Side-chain requirements of a minibinder against GntX

An exposed hydrophobic surface bordered by charges and backbone polar groups poses a double problem: a binder must cover the nonpolar part without depriving the polar rim of hydrogen bonds. Such a site lies near the N-terminus of the DNA utilization protein GntX from Aneurinibacillus, approached here with a helical 74-residue minibinder. None of these binders has been made or assayed; structures and outcomes alike are computed.

Target sequence: MTLWQTARRFVLDVLFPPFPPCLYCGQEANEKSFAAGTAFVCQDCMSGFIRIEGPICSVCGRPWIQGEICRDCVRRTHQAFCQSRSAVTYNEKAKEWLARYKYRGDRVLAPVLAELLYEVWQREYASLSIDVIAYMPLHEDRLMERTFNQAEELARLLGERVRIPVCGLLVRTRATEKQSMKGRGDRLAALQHIFAPAAVARSFRRVLLVDDVYTTGSSMQAAAQVIRQQWSQAEVYGITWAR

Starting binder: MDLKDIHYFSPEFQFEIYIAAKKFRKYVEENADSEESFFDLAFSSFEKLVNKFSPYIPGLSPESFLRYYEKHIH

Predicted complex (target, then binder):
Amino acid sequence: MTLWQTARRFVLDVLFPPFPPCLYCGQEANEKSFAAGTAFVCQDCMSGFIRIEGPICSVCGRPWIQGEICRDCVRRTHQAFCQSRSAVTYNEKAKEWLARYKYRGDRVLAPVLAELLYEVWQREYASLSIDVIAYMPLHEDRLMERTFNQAEELARLLGERVRIPVCGLLVRTRATEKQSMKGRGDRLAALQHIFAPAAVARSFRRVLLVDDVYTTGSSMQAAAQVIRQQWSQAEVYGITWAR
Amino acid sequence: MDLKDIHYFSPEFQFEIYIAAKKFRKYVEENADSEESFFDLAFSSFEKLVNKFSPYIPGLSPESFLRYYEKHIH
Repeated sequence: MTLWQTARRFVLDVLFPPFPPCLYCGQEANEKSFAAGTAFVCQDCMSGFIRIEGPICSVCGRPWIQGEICRDCVRRTHQAFCQSRSAVTYNEKAKEWLARYKYRGDRVLAPVLAELLYEVWQREYASLSIDVIAYMPLHEDRLMERTFNQAEELARLLGERVRIPVCGLLVRTRATEKQSMKGRGDRLAALQHIFAPAAVARSFRRVLLVDDVYTTGSSMQAAAQVIRQQWSQAEVYGITWAR
Repeated sequence: MDLKDIHYFSPEFQFEIYIAAKKFRKYVEENADSEESFFDLAFSSFEKLVNKFSPYIPGLSPESFLRYYEKHIH
């Protein structure tokens, strides 16, 4: 390619840029792509996500059609959070994306994950007057291994987007000595104490707690319980990327 | 609202910009006969691209549009 042909292409790329490459696969994006800020993800890369948009359990947000509240939530004897909502099903696509994000440190994916959380926020939380966004704390060992807290990064991106302050309200306790080595009863008691409140001198009315995955809701329940004990006027709502 | 806040634009609006840019790029590629005519046609076509969107973005100019690209496209 001649110097002139290179210069010509450069001028055209500056004045008339093509669609950016797909953030995930690198193929050229198009008008059917998913937009997250100025980043795009092509239709093929998005097609495996299953958004949770249909009828859901009013408490935990699982897909549910047989009444207002699912069987697991009807059986729960104590509910510390008002509700939890999730963006996508925790399927093979979601697992693959989270593995790249969490363990390979591919943090360029964060805006896309956060945009999917923003869709949930618009649908479920925009009218609730949330006054603070909190996030699930990551144990110090996991933080050293991963170098960042995924829930915190997603919370900060969401908070910037919706203009709500983000605050670390929780810390992981250092008393979690290999919880997998204790009996079942000891594990349940340890879950009740894995979180402690951070030293924050504000009061809160409606807290939106961010995490990456909702499984049984045990972590959400434990975290919400600590928040409500420390800030007794607070209502706690959950938002997770996948479930 | 200005161009530095483009992530507040709908996906459809962002796509319209890229689609229009693709059409103008193709026009310049197909109609430039020489090095001199290339620059004249490229810059006049870029002004048309900017003018297509200026009614929707207060303060949009060729310079602010280029700064947006530099900031977000690299």

Each trial edits the parent sequence, the best design up to that point, and is compared with it.

1. Y18M and A21W alter the binder's first helix, where Tyr18 lies against the target's Pro17, Pro18, Phe19, Pro20 and Phe40, and Ala21 against its Phe16. This variant is predicted to underperform the parent sequence by a wide margin. No reliable complex emerges, so any explanation is tentative: methionine lacks the broad ring, and tryptophan may not fit alanine's space.

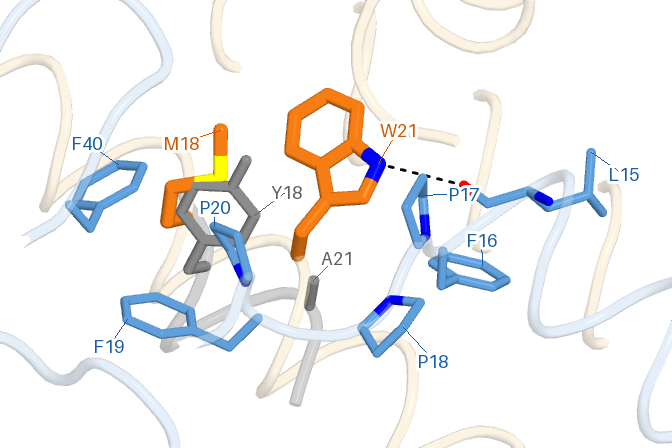
Y18M and A21W beside target residues Leu15 to Pro20 and Phe40, with old side chains gray, new ones orange and the target's residues blue. Here and below, any dashes link polar atoms that lie close in one sampled model; the discussion ignores those that don't recur across predictions.

2. A42I and S45W enlarge small residues in the second helix: Ala42 grazes the target's Leu15 and Phe16, and Ser45 rests on Phe16. The prediction is a large regression. The binder finds no convincing placement, perhaps because the added bulk crowds the space around Phe16.

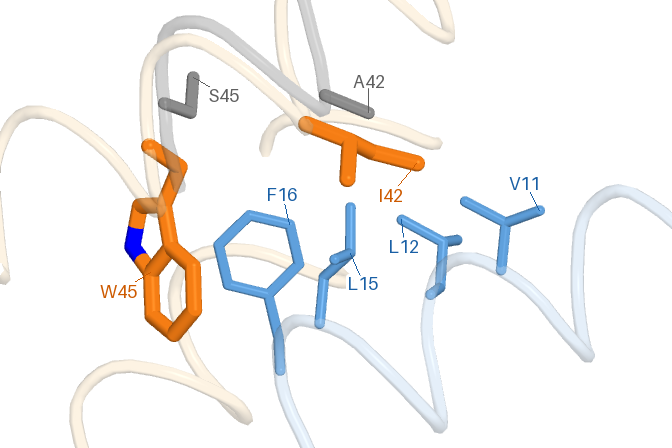
A42I and S45W, with the variant superimposed on the parent's pose, near target Val11, Leu12, Leu15 and Phe16.

3. P11Y and I19F replace a proline touching the target's Ala35 and an isoleucine touching its Phe19 and Glu31. The binder is now expected to bind less readily. Tyr11 spreads over target Ala35 to Gly37 and hydrogen-bonds to the Gly37 backbone, while the binder's new Phe19 keeps only Glu31. These contacts do not clearly explain the decline.

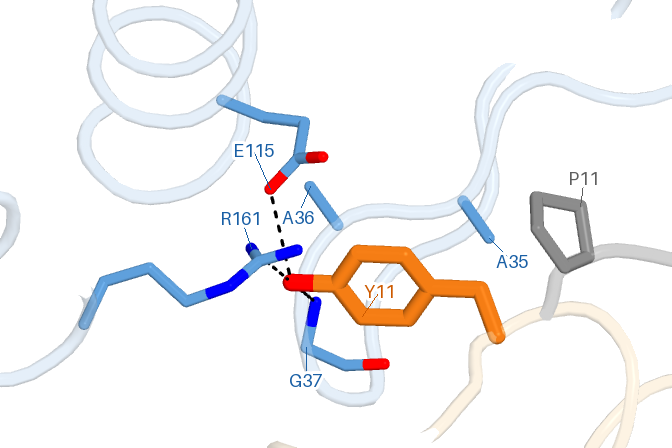
P11Y near target Ala35, Ala36, Gly37, Glu115 and Arg161.

4. Y18N and A21K put polar groups where Tyr18 covers the target's Pro17 to Pro20 and Phe40, and where Ala21 meets its Phe16. The result is a weaker predicted binder. Asn18 retains only target Phe19 and Phe40, and Lys21 meets Pro17 instead of Phe16. Poorer coverage of this nonpolar stretch is a likely cause.

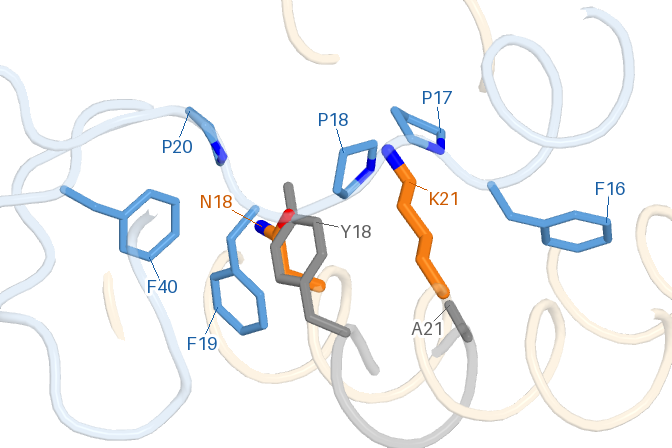
Y18N and A21K against target Phe16 to Pro20 and Phe40.

5. F9E and I17V change a loop residue and a first-helix residue, neither in steady contact with the target. The variant is predicted to outperform the parent sequence, and both edits are carried forward. The new residues also stay clear of the target, so the effect is presumably indirect. Elsewhere, binder Lys22 gains packing on target Phe19 and a salt bridge with Glu31, while binder Pro11 shifts from Ala35 to Gly37.

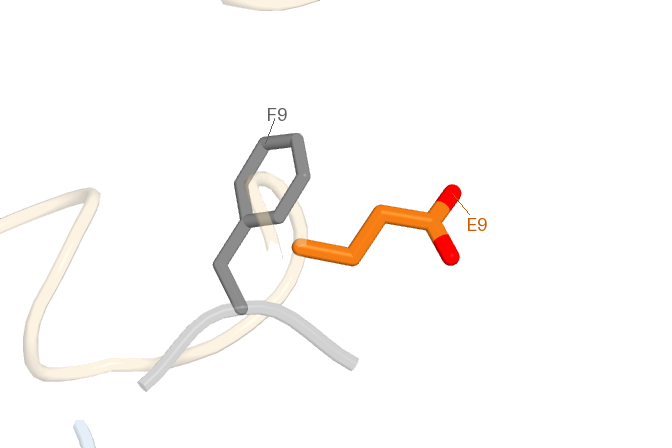
F9E, with the old binder superimposed on the new pose and no target residue near enough to draw.

6. F15K and Y69L remove aromatic rings. Binder Phe15 contacts the target's Phe19, Glu31, Ala35 and Phe40; Tyr69 lies on its Leu15 and Pro17 and hydrogen-bonds to the Leu15 backbone. Predicted binding is essentially unchanged, and the parent sequence stays. Lys15 gives up target Phe19 but hydrogen-bonds to the backbone of Glu31 and Ser33, whereas Leu69 keeps only Pro17. A gain and a loss may cancel.

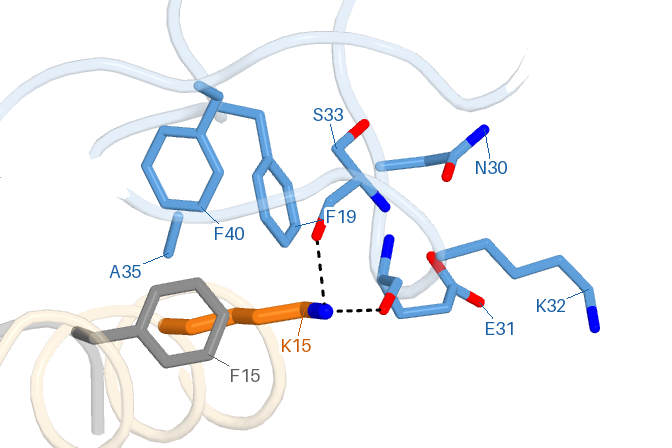
F15K among target Phe19, Asn30 to Ser33, Ala35 and Phe40.

7. F38I and L66G replace a ring lying across the target's Trp4, Arg8, Val11 and Leu12, and a leucine brushing its Val14 and Leu15. The modelled binder now binds far less readily. Ile38 reaches only Trp4 and Arg8, and Gly66 makes no lasting contact. Glycine and β-branched isoleucine also suit helices less well than the residues they replace, so the binder's fold may suffer.

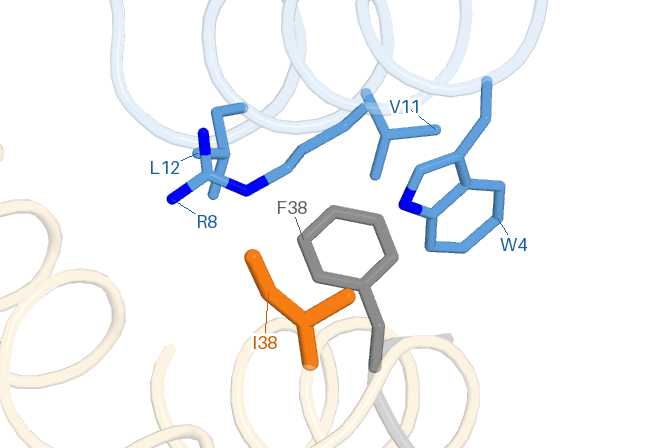
F38I beside target Trp4, Arg8, Val11 and Leu12.

8. F15K and F24L change the ring on the target's Phe19, Glu31, Ala35 and Phe40, and another on its Phe16. The result is a much stronger predicted binder, which becomes the parent sequence. Lys15 again bonds to the Glu31 and Ser33 backbone while packing on Ala35 and Phe40, and Leu24 stays on Phe16. Binder Pro11 adds target Ala35, Ala36 and Arg161. Lysine plausibly suits this loop because its amine satisfies carbonyls while its hydrocarbon chain covers nonpolar surface. The difference from trial 6 could reflect Leu24, the retained Tyr69, or both.

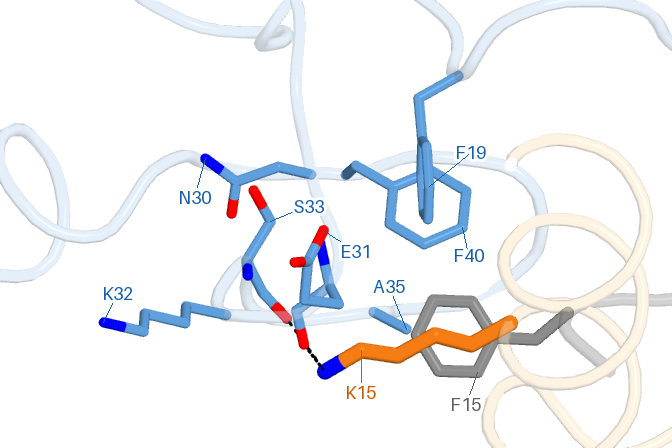
F15K with target Phe19, Asn30 to Ser33, Ala35 and Phe40.

9. A21S and R25W alter residues on the target's Phe16. Arg25 also packs on its Leu12, hydrogen-bonds to the backbone of both, and forms a salt bridge with Asp13. The variant is predicted to roughly match the parent sequence, which is retained. Ser21 stays on Phe16, and Trp25 keeps the packing and hydrogen-bonds to Asp13, suggesting that the charge at position 25 is dispensable.

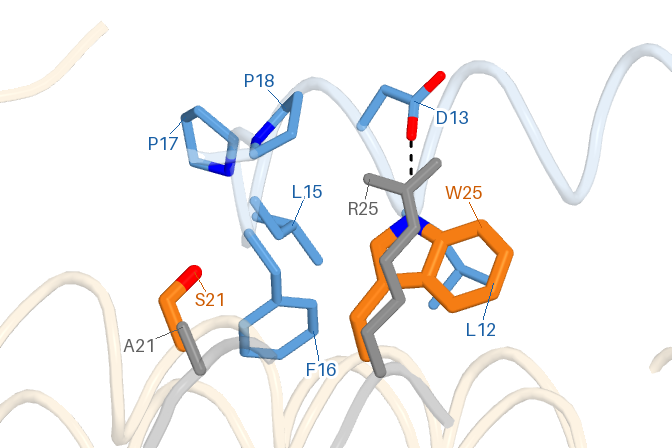
A21S and R25W near target Leu12, Asp13 and Leu15 to Pro18.

10. K15E and Y18L replace the lysine bonded to the target's Glu31 and Ser33 backbone and the tyrosine on its Pro18, Phe19, Pro20 and Phe40. The computed outcome is a steep regression. Glu15 touches only Phe40; a carboxylate cannot donate to carbonyls and may be repelled by Glu31. Leu18 meets target Pro17, Phe19 and Phe40 but misses Pro18 and Pro20. Either edit could be responsible.

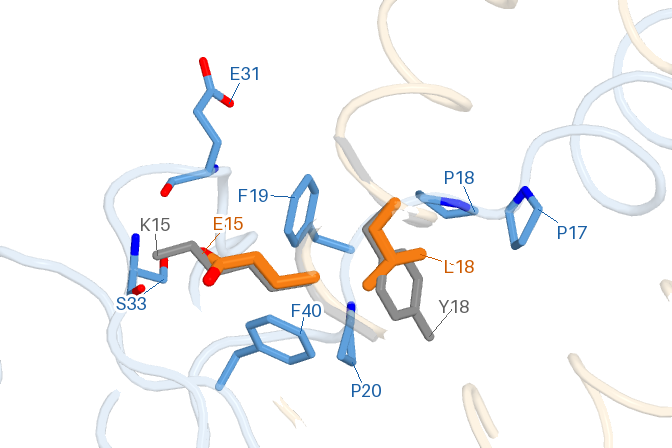
K15E and Y18L near target Pro17 to Pro20, Glu31, Ser33 and Phe40.

11. K22R and F43I change the lysine that lies on the target's Phe19 and pairs with its Glu31, and a ring on its Leu15. The binder is expected to bind about as before, and the edits are not kept. Arg22 preserves the salt bridge without the packing, and Ile43 loses steady contact. The charge pair may matter more than either lost contact.

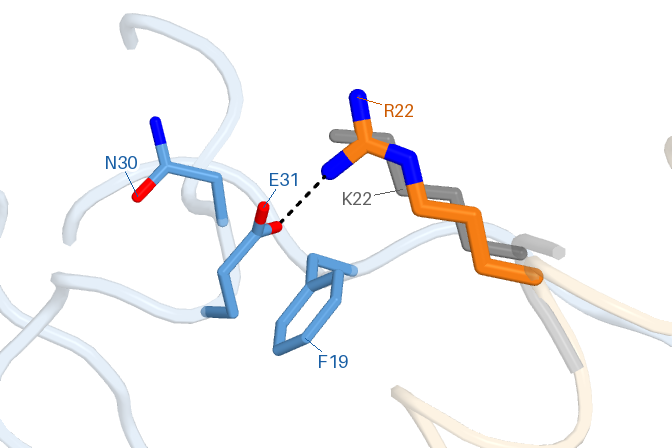
K22R beside target Phe19, Asn30 and Glu31.

12. L24W and F38L enlarge the leucine on the target's Phe16 and shrink the ring spanning its Trp4, Arg8, Val11 and Leu12. Predicted binding ends up much like that of the parent sequence, which stands. Trp24 remains on Phe16, and Leu38 touches only Arg8. Unless Trp24 compensates, the ring at 38 is not essential, pointing to Gly66 or isoleucine's shape in trial 7.

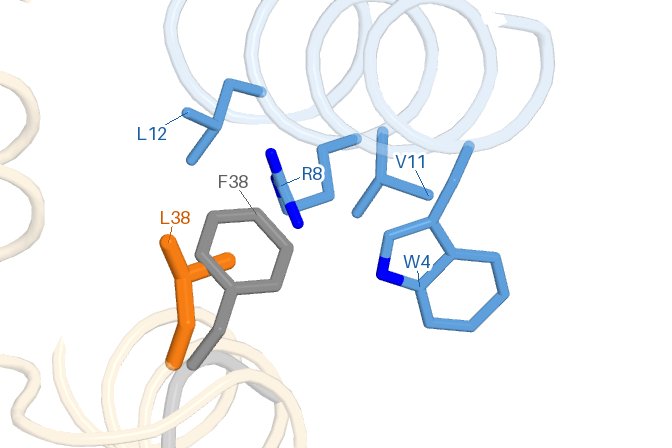
F38L beside target Trp4, Arg8, Val11 and Leu12.

13. K15Y and Y18V revisit the lysine at the target's Glu31 and Ser33 and the tyrosine over its Pro18 to Pro20 and Phe40. This variant is predicted to fall far short of the parent sequence. Tyr15 keeps the backbone bond to Glu31 but not Ser33, and Val18 reaches only target Phe19. Valine is probably too short to cover this patch, though both edits may contribute.

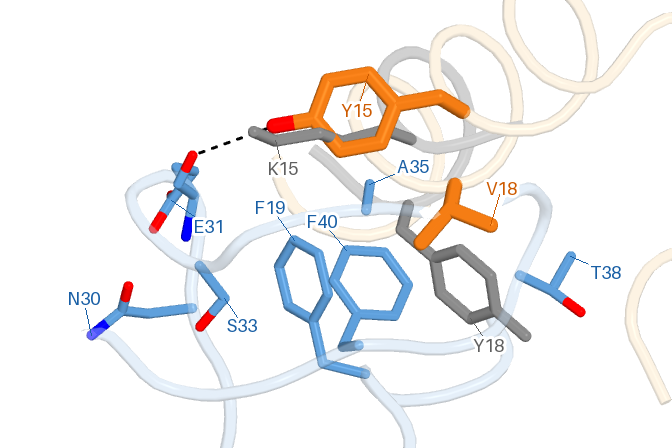
K15Y and Y18V near target Phe19, Glu31, Ser33, Ala35 and Phe40.

14. E29H and A32Y alter a glutamate that packs on the target's Leu12 and bonds through its backbone to Arg8, and a loop alanine skimming Arg8. The prediction shows no appreciable change, so the parent sequence remains. His29 only grazes Leu12, while Tyr32 packs on target Trp4 and Arg8 and hydrogen-bonds to the latter. One anchor may simply replace another.

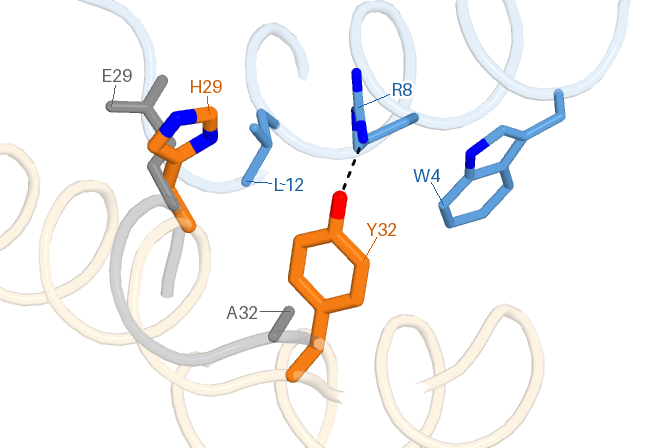
E29H and A32Y near target Trp4, Arg8 and Leu12.

15. P11F and Y18L replace the proline against the target's Ala35 to Gly37 and Arg161, and the tyrosine on its Pro18 to Pro20 and Phe40. The binder is now predicted to bind much less readily. Phe11 contacts Gly37 and Thr38 instead, and Leu18 again misses target Pro18 and Pro20. As in trial 3, a ring may fit position 11 poorly, although the tyrosine's loss could suffice.

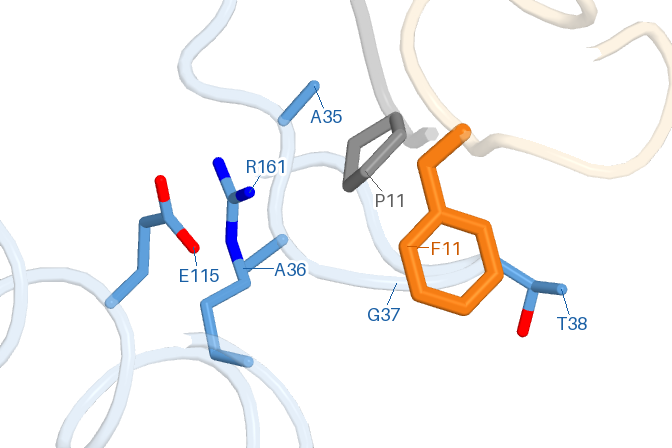
P11F near target Ala35 to Thr38, Glu115 and Arg161.

16. E12R and K22Y change charged residues: binder Glu12 pairs with the target's Arg161 while lying near its Glu115, and Lys22 pairs with Glu31 and rests on Phe19. The result is a far weaker modelled binder. Arg12 finds no stable partner, even in Glu115, and Tyr22 scarcely reaches Phe19. Losing the salt bridges is the likely cost, though their shares cannot be separated.

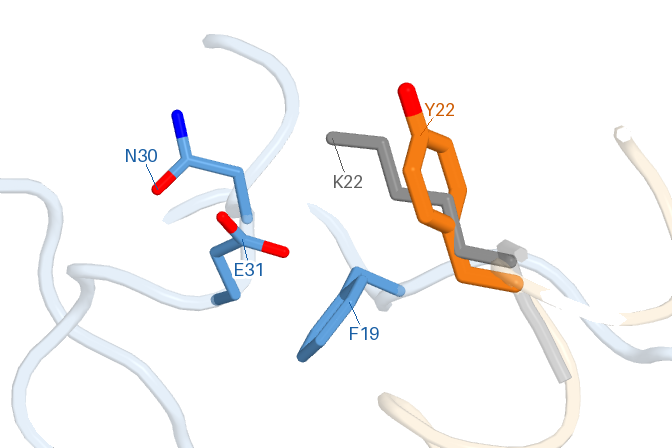
K22Y beside target Phe19, Asn30 and Glu31.

17. K15L and L24Q replace the lysine bonded to the target's Glu31 and Ser33 and the leucine on its Phe16. The variant is predicted to underperform the parent sequence severely. Leu15 of the binder packs on target Phe19 and Phe40 without the hydrogen bonds, and Gln24 sets a polar amide against Phe16. Each side chain seems less suited to its surroundings.

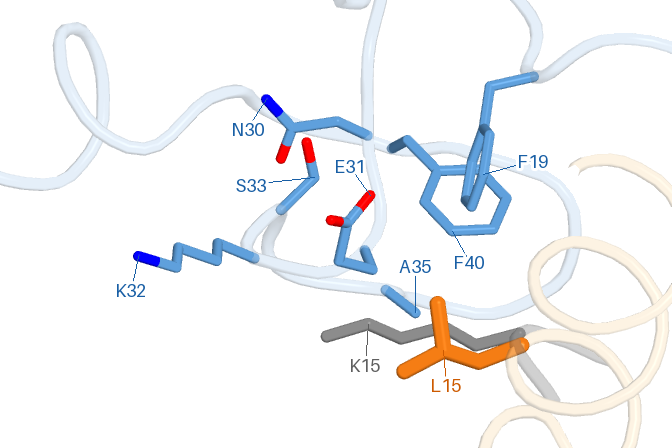
K15L among target Phe19, Asn30 to Ser33, Ala35 and Phe40.

The best design overall is that of trial 8, carrying F9E, F15K, I17V and F24L. Its interface is modelled with confidence, and its predicted binding is far better than the starting binder's.

Final binder: MDLKDIHYESPEFQKEVYIAAKKLRKYVEENADSEESFFDLAFSSFEKLVNKFSPYIPGLSPESFLRYYEKHIH

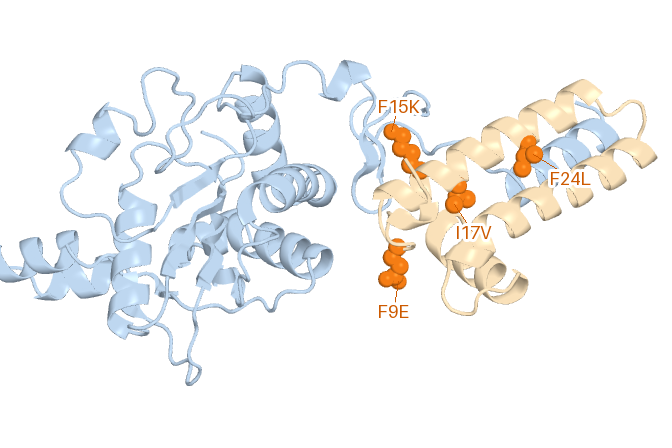
The final complex, with the target pale blue, the binder pale orange and side chains that differ from the start as orange spheres.

Because edits came in pairs, preferences at single positions remain inferences. The predictions favor a broad ring at binder position 18 over the target's Pro18 to Pro20 and Phe40; every variant lacking Tyr18 fares worse. Around target Phe16 they favor small residues at binder positions 21, 42 and 45 and a nonpolar one at 24. At the rim they favor Lys15 for the target's Glu31 and Ser33 backbone, a positive charge at 22 for Glu31, Glu12 for Arg161, and compact Pro11 against Ala35 to Gly37. Tyr69 is worth retaining for its backbone bond to target Leu15, while binder positions 25, 29, 32 and 43 appear more permissive and 38 accepts leucine. The changes to avoid are bulk at the small positions or at 11, loss of the rim's hydrogen bonds and charge pairs, and helix-weakening residues such as glycine at 66.